Nanobody Design Against D-alanine--poly(Phosphoribitol) Ligase Subunit 2

A helical methionine, surrounded by one isoleucine and two phenylalanines of the starting nanobody, is the most distinctive residue of this site on D-alanine--poly(phosphoribitol) ligase subunit 2, from the FCB group. Every structure and every statement about binding here is computed, not measured.

The target sequence is: MKERILLVFKRTFELETVDESISQKNCDKWDSMNHLNLIVEFETEFEITIEPEEMGIMKDFKTIETIISRKL

The starting nanobody is: QVQLQESGGGLVQAGGSLRLSCAASEHTDNTRIAGWFRQAPGKEREFVAAIRAEWGILYYADSVKGRFTISRDNAKRTQYLQMSSLKPEDTAVYYCAAKILVPEGGTLRNENYWGQGTQVTVSS

Here is the predicted structure of the unmutated complex.
Amino acid sequence: MKERILLVFKRTFELETVDESISQKNCDKWDSMNHLNLIVEFETEFEITIEPEEMGIMKDFKTIETIISRKL
Amino acid sequence: QVQLQESGGGLVQAGGSLRLSCAASEHTDNTRIAGWFRQAPGKEREFVAAIRAEWGILYYADSVKGRFTISRDNAKRTQYLQMSSLKPEDTAVYYCAAKILVPEGGTLRNENYWGQGTQVTVSS
């Protein structure tokens, strides 16, 4: 699961490297539009639905991993 | 083939209003994100507004908050940008964009589509 999450970050933000420290605070590519892109790409990758209230808190790797895990 | 077409651009005095429309030619039932970008002369294209189609969640650039409103008419498969309190700094070519989930070889993938652009000019 962690590797798939990292690959989604890489392709969505067009970054060469991403690790589990990535957060909205430390990543310049993580603007409002890319946040929407990221959520939609996670929904497609994992075949899940992410709710509006979940979108608002998915701002770092650990929170994203936790939310995706609960939906599988 | 999905094509996006903007309309409603033009010349307006500062303080005025315009409403931009973006119509899709086909296959927009699976639209995930609808949005607007703009590019002023000599500048990079910048984000203006977006709506997540399923939930209707709205995002705006700080420079347009409180003045611009994005909306979508799902029945017409059309997205709108209502612009109010226009400033000369809003002068740009405005592009509509959409992220649409499409079939690709037995799987589903998100694809990005762009319109041709419509000029908005705000005179002082």
């Amino acid at each position: 699961m962690k590797e798939r999450i990292l690959l989604v970050f890489k392709r969505t933000f067009e970054l060469e490297t991403v690790d589990e420290s990535i957060s909205q605070k430390n990543c310049d590519k993580w603007d409002s539009m890319n946040h929407l892109n990221l959520i939609v790409e996670f929904e497609t990758e994992f075949e899940i639905t992410i709710e509006p209230e979940e979108m608002g808190i998915m701002k770092d790797f650990k929170t994203i991993e936790t939310i995706i895990s609960r939906k599988l | 083939q999905v094509q996006l077409q903007e309309s409603g651009g033009g010349l307006v005095q500062a303080g005025g209003s315009l409403r931009l429309s973006c119509a899709a030619s086909e296959h927009t039932d699976n639209t995930r994100i609808a949005g607007w970008f703009r590019q002023a002369p000599g500048k990079e294209r910048e984000f203006v507004a977006a709506i997540r189609a399923e939930w209707g969640i709205l995002y705006y650039a700080d420079s347009v908050k409180g003045r611009f409103t994005i909306s979508r008419d799902n029945a017409k498969r059309t997205q709108y940008l209502q612009m109010s309190s226009l400033k000369p700094e809003d002068t740009a070519v405005y592009y509509c964009a959409a992220k649409i989930l499409v079939p690709e070889g037995g799987t589903l993938r998100n694809e990005n589509y762009w319109g041709q652009g419509t000029q908005v000019t705000v005179s002082s």

Numbering is sequential along each chain and follows no antibody scheme. The methionine is target Met33, which lies with Leu36, Asn37 and Val40 against binder Ile33 in CDR1. Target Glu41 and Glu43 add negative charge, and a loop leads on to target Pro52 and Met55. Each mutant is made from the best design so far, the incumbent, and compared with it.

The mutation I51V, in CDR2, outperforms the starting design in silico. Neither isoleucine nor the smaller valine steadily touches the target, and elsewhere binder Lys99 loses its packing against target Val40. The contacts do not explain the gain, but this mutant becomes the incumbent.

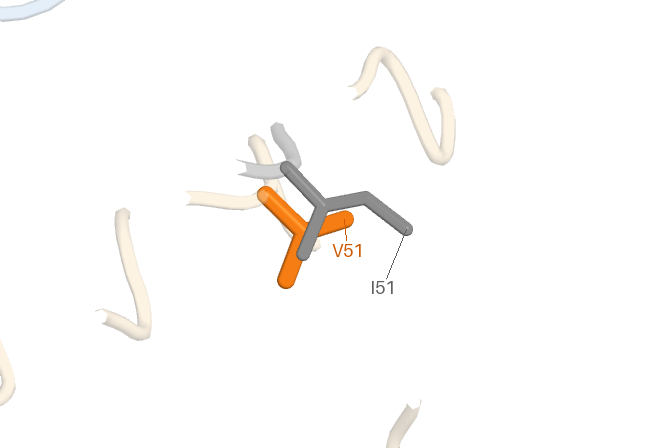
I51V, with no target residue near enough to draw; close-ups show old side chains in gray, new ones in orange and target residues in blue. Throughout, dashed lines are the polar contacts of just the one model drawn; some don't hold up in repeat predictions, and the text doesn't count them.

L58A, also in CDR2, is predicted to be harmless, though no improvement. Neither side chain has a lasting contact with the target, so trimming the leucine appears to cost nothing. The incumbent stands.

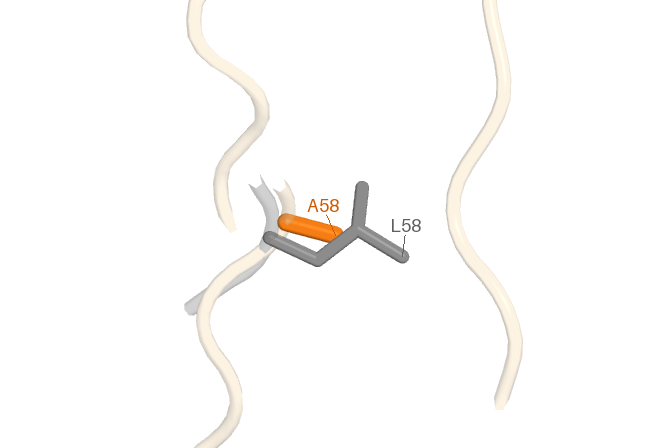
L58A, with no target residue close enough to be drawn.

Y59H is predicted to destabilize the complex severely. The CDR2 tyrosine rests against target Leu36 and Met55, whereas the mutant cannot be placed on the target with confidence. Histidine's smaller, more polar ring probably covers these hydrophobic residues poorly.

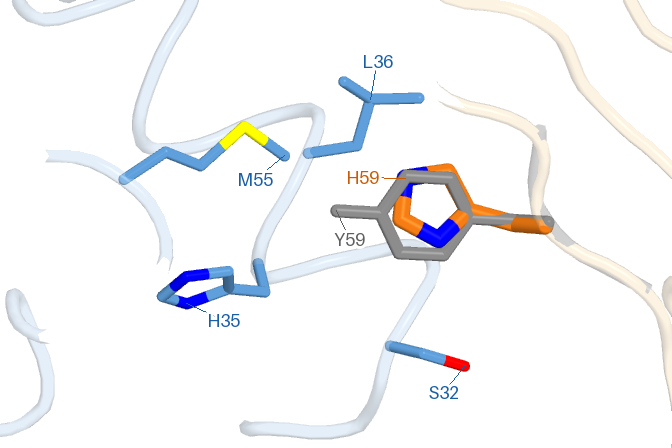
Y59H, laid onto the earlier design's pose, with target Ser32, His35, Leu36 and Met55.

The combination of R52H, L58A and L108P outperforms the incumbent in silico and replaces it. In CDR2, Arg52 forms a salt bridge with target Glu43 and a hydrogen bond to the backbone of target Ile50. His52 gives up both for a hydrogen bond to Glu43, while keeping the packing on target Leu36 and Met55. Binder Trp55 gains contact with target Met55, and binder Glu54 no longer sits near the like-charged Glu43. Ala58 remains out of contact, and position 108 in CDR3 only grazes target Thr44, before and after. A compact histidine may let CDR2 settle better, but the gain cannot be assigned to one mutation.

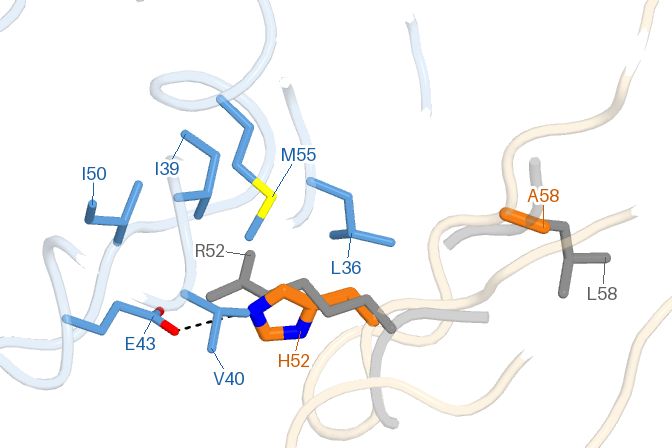
R52H and L58A, with target Leu36, Ile39, Val40, Glu43, Ile50 and Met55.

W55N is predicted to be very harmful. The CDR2 tryptophan spreads across target Thr49, Glu51, Pro52 and Met55 and hydrogen-bonds to the backbone of target Ile50. With asparagine, no reliable binding mode emerges. A small amide can donate a hydrogen bond, but presumably cannot replace the broad indole surface.

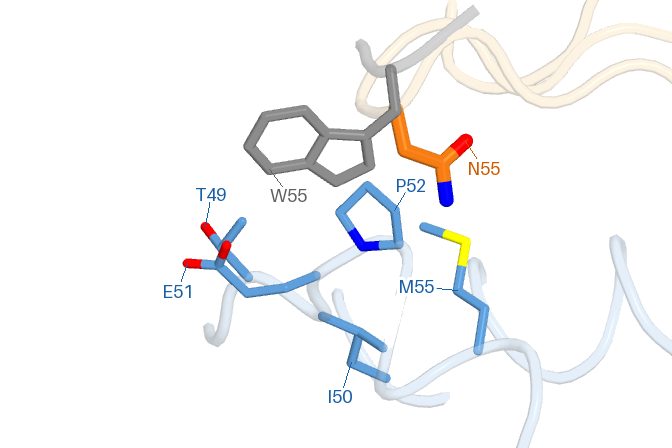
W55N, laid onto the earlier design's pose, with target Thr49 through Pro52 and Met55.

I57V is predicted to stabilize the complex and is carried forward. At this CDR2 position isoleucine touches only target Pro52, while valine touches both Pro52 and Met55. The shorter branched side chain may allow a closer approach to this hydrophobic pair.

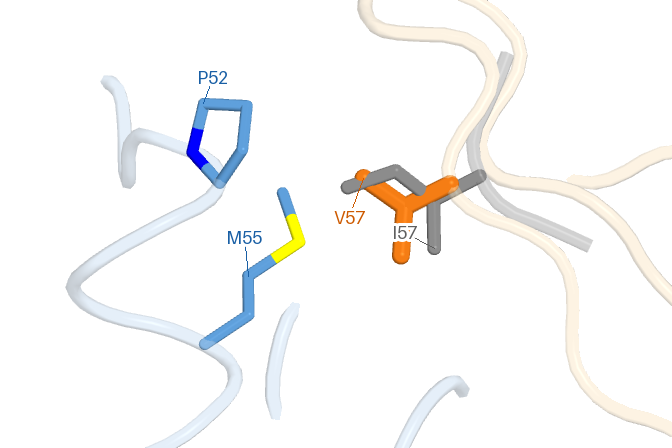
I57V, with target Pro52 and Met55.

The mutant carrying I33Y, H52K and V57K underperforms badly in silico. Tyr33 hydrogen-bonds to target Asn37 but leaves target Met33. Lys52 and Lys57 form salt bridges with target Glu43 and Glu53, respectively, yet both lose target Met55, and Lys52 also loses target Leu36. Neighboring contacts shift too, with binder Ala50 coming off target Met33. The new polar interactions seem not to repay the lost packing, although no single mutation can be blamed.

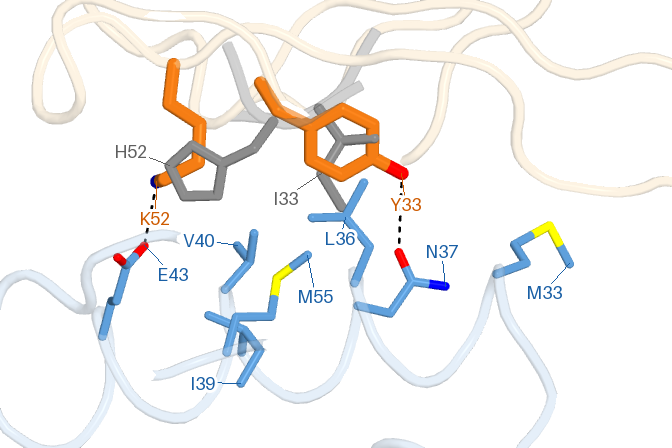
I33Y and H52K, with target residues including Met33, Leu36, Asn37, Glu43 and Met55.

Together, R32M, H52I and Y59R are predicted to be severely harmful, leaving no credible pose. In the incumbent, Arg32 of CDR1 packs against target Val40, pairs with Glu43 and hydrogen-bonds to Thr44. Methionine there and isoleucine at 52 remove both binder partners of Glu43. Arginine, meanwhile, replaces a ring that now lies on target Ser32, His35 and Leu36. Any of these changes could be responsible.

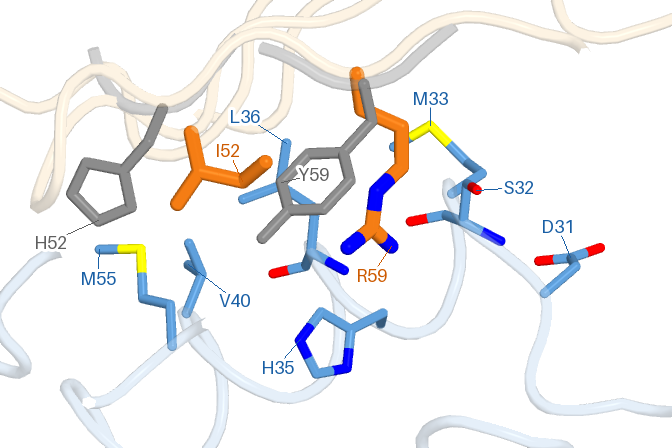
Y59R and H52I, laid onto the earlier design's pose, with target residues including Ser32, His35, Leu36 and Met55.

A50W, V51L and L101S jointly underperform by a wide margin in silico, and the model finds no convincing placement. Ala50 of CDR2 sits against target Met33, while binder Val51 and Leu101, the latter in CDR3, only brush target Leu36 and Thr44, respectively. Crowding of the methionine by tryptophan is a plausible cause, but is not tested separately.

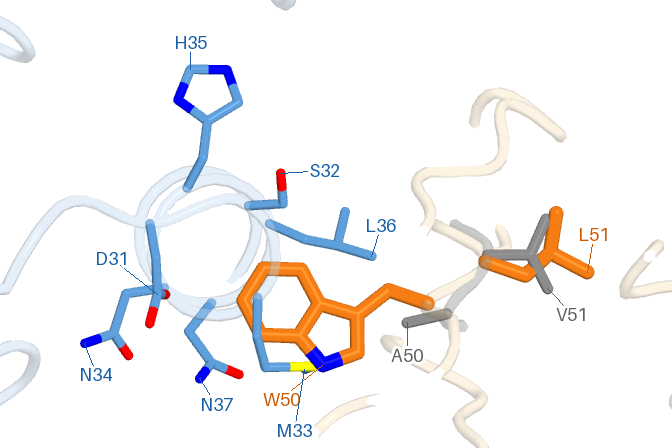
A50W and V51L, laid onto the earlier design's pose, with target Asp31 through Asn37.

P108N is predicted to be neutral, so proline stays. Both side chains merely skim target Thr44, which suggests that this peripheral position does not depend on proline's rigidity.

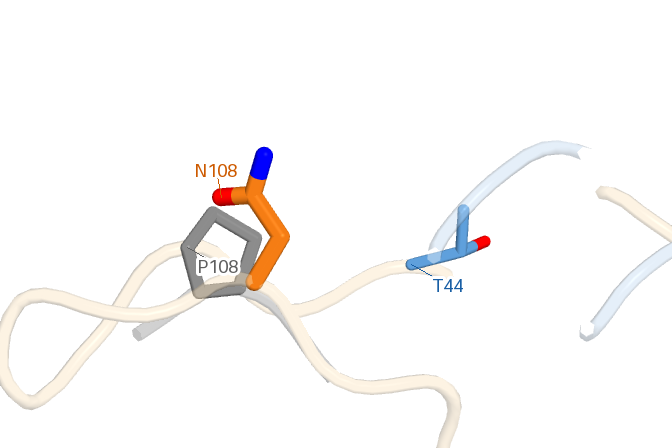
P108N, with target Thr44.

The set R32L, W55Y and N110R is predicted to destabilize the complex greatly, and yields no dependable pose. Leucine cannot form the Arg32 salt bridge, tyrosine offers the target loop a smaller ring than Trp55, and arginine replaces the CDR3 asparagine that hydrogen-bonds to target Glu41 and Thr44. This mutant alone cannot separate the three effects.

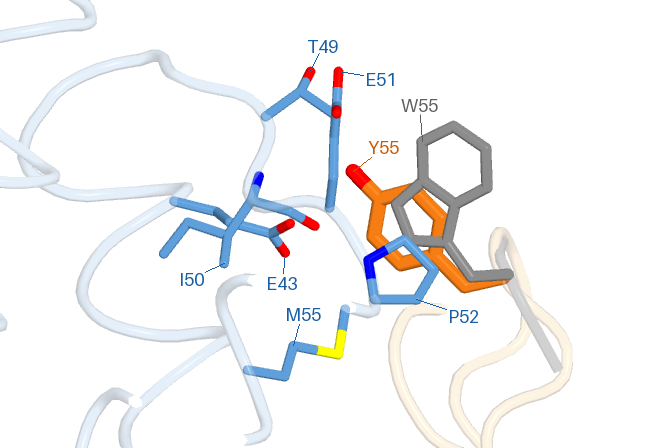
W55Y, laid onto the earlier design's pose, with target Glu43, Thr49 through Pro52, and Met55.

N110R by itself is also predicted to be very harmful, again without a trustworthy pose. Arginine might seem a natural partner for target Glu41, but it is probably too long to reproduce the short amide's bonds to Glu41 and Thr44. This mutation could suffice to explain the preceding result.

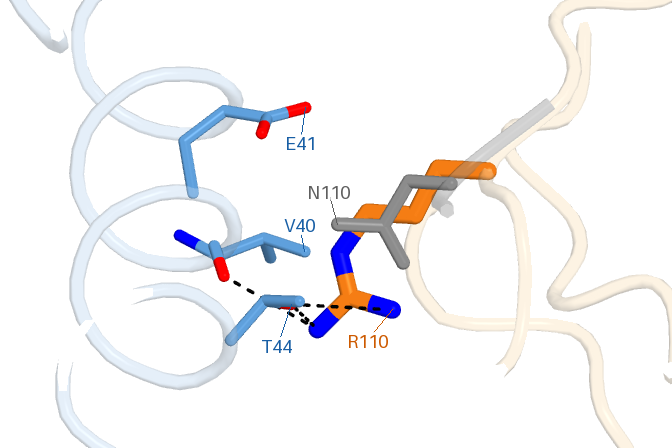
N110R, with target Val40, Glu41 and Thr44.

H52Y underperforms drastically in silico, with no well-defined complex. Histidine fits against target Leu36 and Met55 while bonding to Glu43. Since the long but flexible arginine is accommodated here in earlier designs, the likely difficulty is tyrosine's rigid bulk.

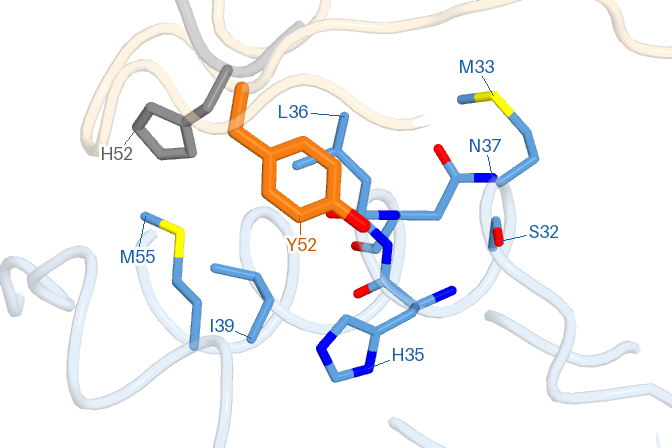
H52Y, laid onto the earlier design's pose, with target residues including Met33, Leu36, Ile39 and Met55.

W55L is predicted to be harmful, though less so than W55N. Leucine retains only target Pro52 from the tryptophan's contacts and cannot make its backbone hydrogen bond, although binder Tyr59 regains target Met55. Hydrophobic character alone appears to replace only part of what the indole provides.

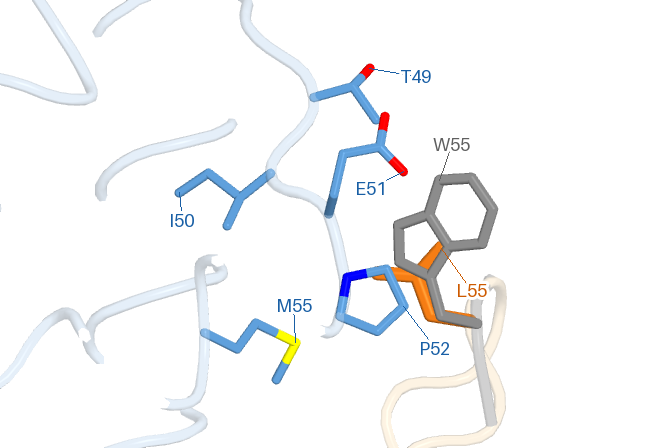
W55L, with target Thr49 through Pro52 and Met55.

The mutant with I33L, L101A and P108T underperforms heavily in silico. Leu33 keeps target Leu36, Asn37 and Val40 but loses Met33, and binder His52 slips off target Leu36. Ala101 has no steady contact. Binder Thr108 and Asn110 now pack against target Thr44, and binder Lys99 against Val40, apparently without compensating. As with I33Y, position 33 loses the methionine in a much poorer design, but neither mutant isolates that loss.

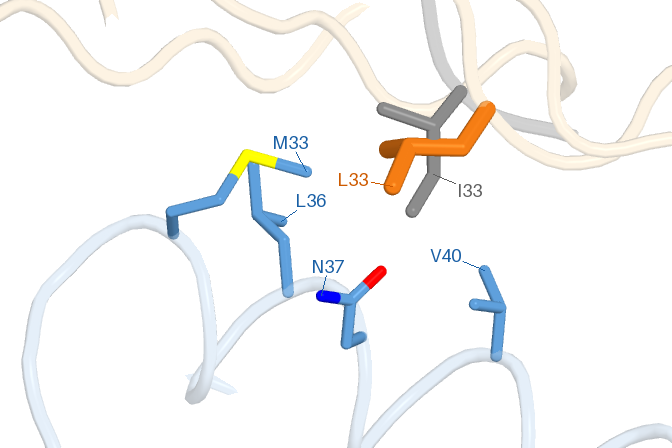
I33L, with target Met33, Leu36, Asn37 and Val40.

R32E, Y59W and N110G in combination are predicted to be strongly destabilizing, and no confident placement results. Glutamate would face target Glu43 with a like charge, tryptophan enlarges the ring beside target His35 and Leu36, and glycine removes the amide that bonds to target Glu41 and Thr44. Their separate costs are unknown.

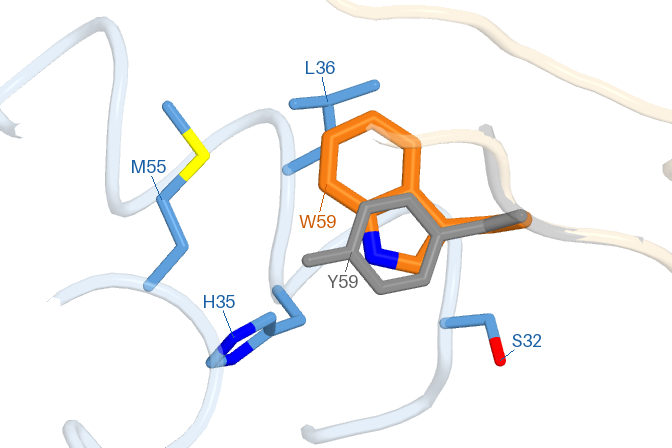
Y59W, laid onto the earlier design's pose, with target Ser32, His35, Leu36 and Met55.

Combining H52Y, W55M and K99M is predicted to be highly harmful, with no reliable pose. Methionine replaces both the indole on the target loop and the CDR3 lysine lying against target Asn37. Because H52Y is so damaging alone, little can be inferred about either methionine.

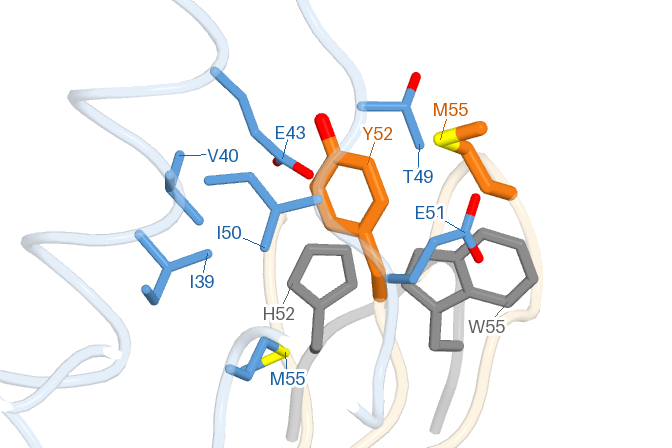
H52Y and W55M, with target residues including Glu43, Ile50, Glu51 and Met55.

The best design overall carries I51V, R52H, I57V, L58A and L108P. It far outperforms the starting nanobody in silico, although its predicted interface is only moderately confident.

Its sequence is: QVQLQESGGGLVQAGGSLRLSCAASEHTDNTRIAGWFRQAPGKEREFVAAVHAEWGVAYYADSVKGRFTISRDNAKRTQYLQMSSLKPEDTAVYYCAAKILVPEGGTPRNENYWGQGTQVTVSS

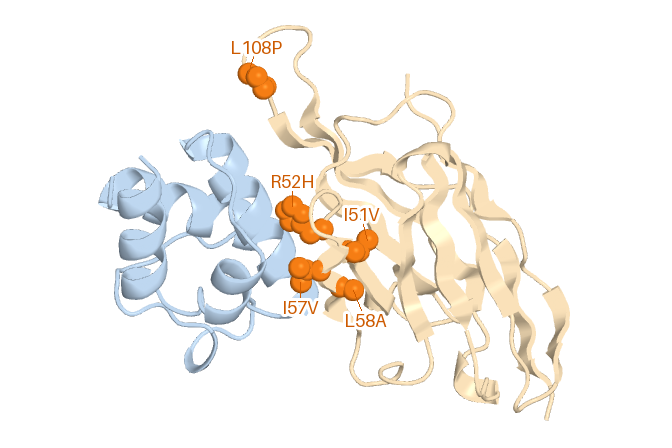
The final complex, with the target in pale blue, the binder in pale orange and side chains that differ from the start as orange spheres.

Against this target, the predictions favor close packing with a few well-placed polar groups. Single mutations support tryptophan at binder position 55 to cover the target loop, tyrosine at 59 beside target Leu36, asparagine at 110 for target Glu41 and Thr44, and valine at 51 and 57. At binder position 52, histidine suits the space by target Leu36, Glu43 and Met55. Combined mutants suggest, less firmly, keeping binder Arg32 opposite target Glu43, and binder Ile33 and a small Ala50 against target Met33, which the untested framework residues Phe37 and Phe47 also touch. Binder positions 58 and 108 tolerate some change. The predictions disfavor large rigid side chains at 52, smaller ones at 55 and 59, and positive charges introduced at the expense of existing packing or hydrogen bonds.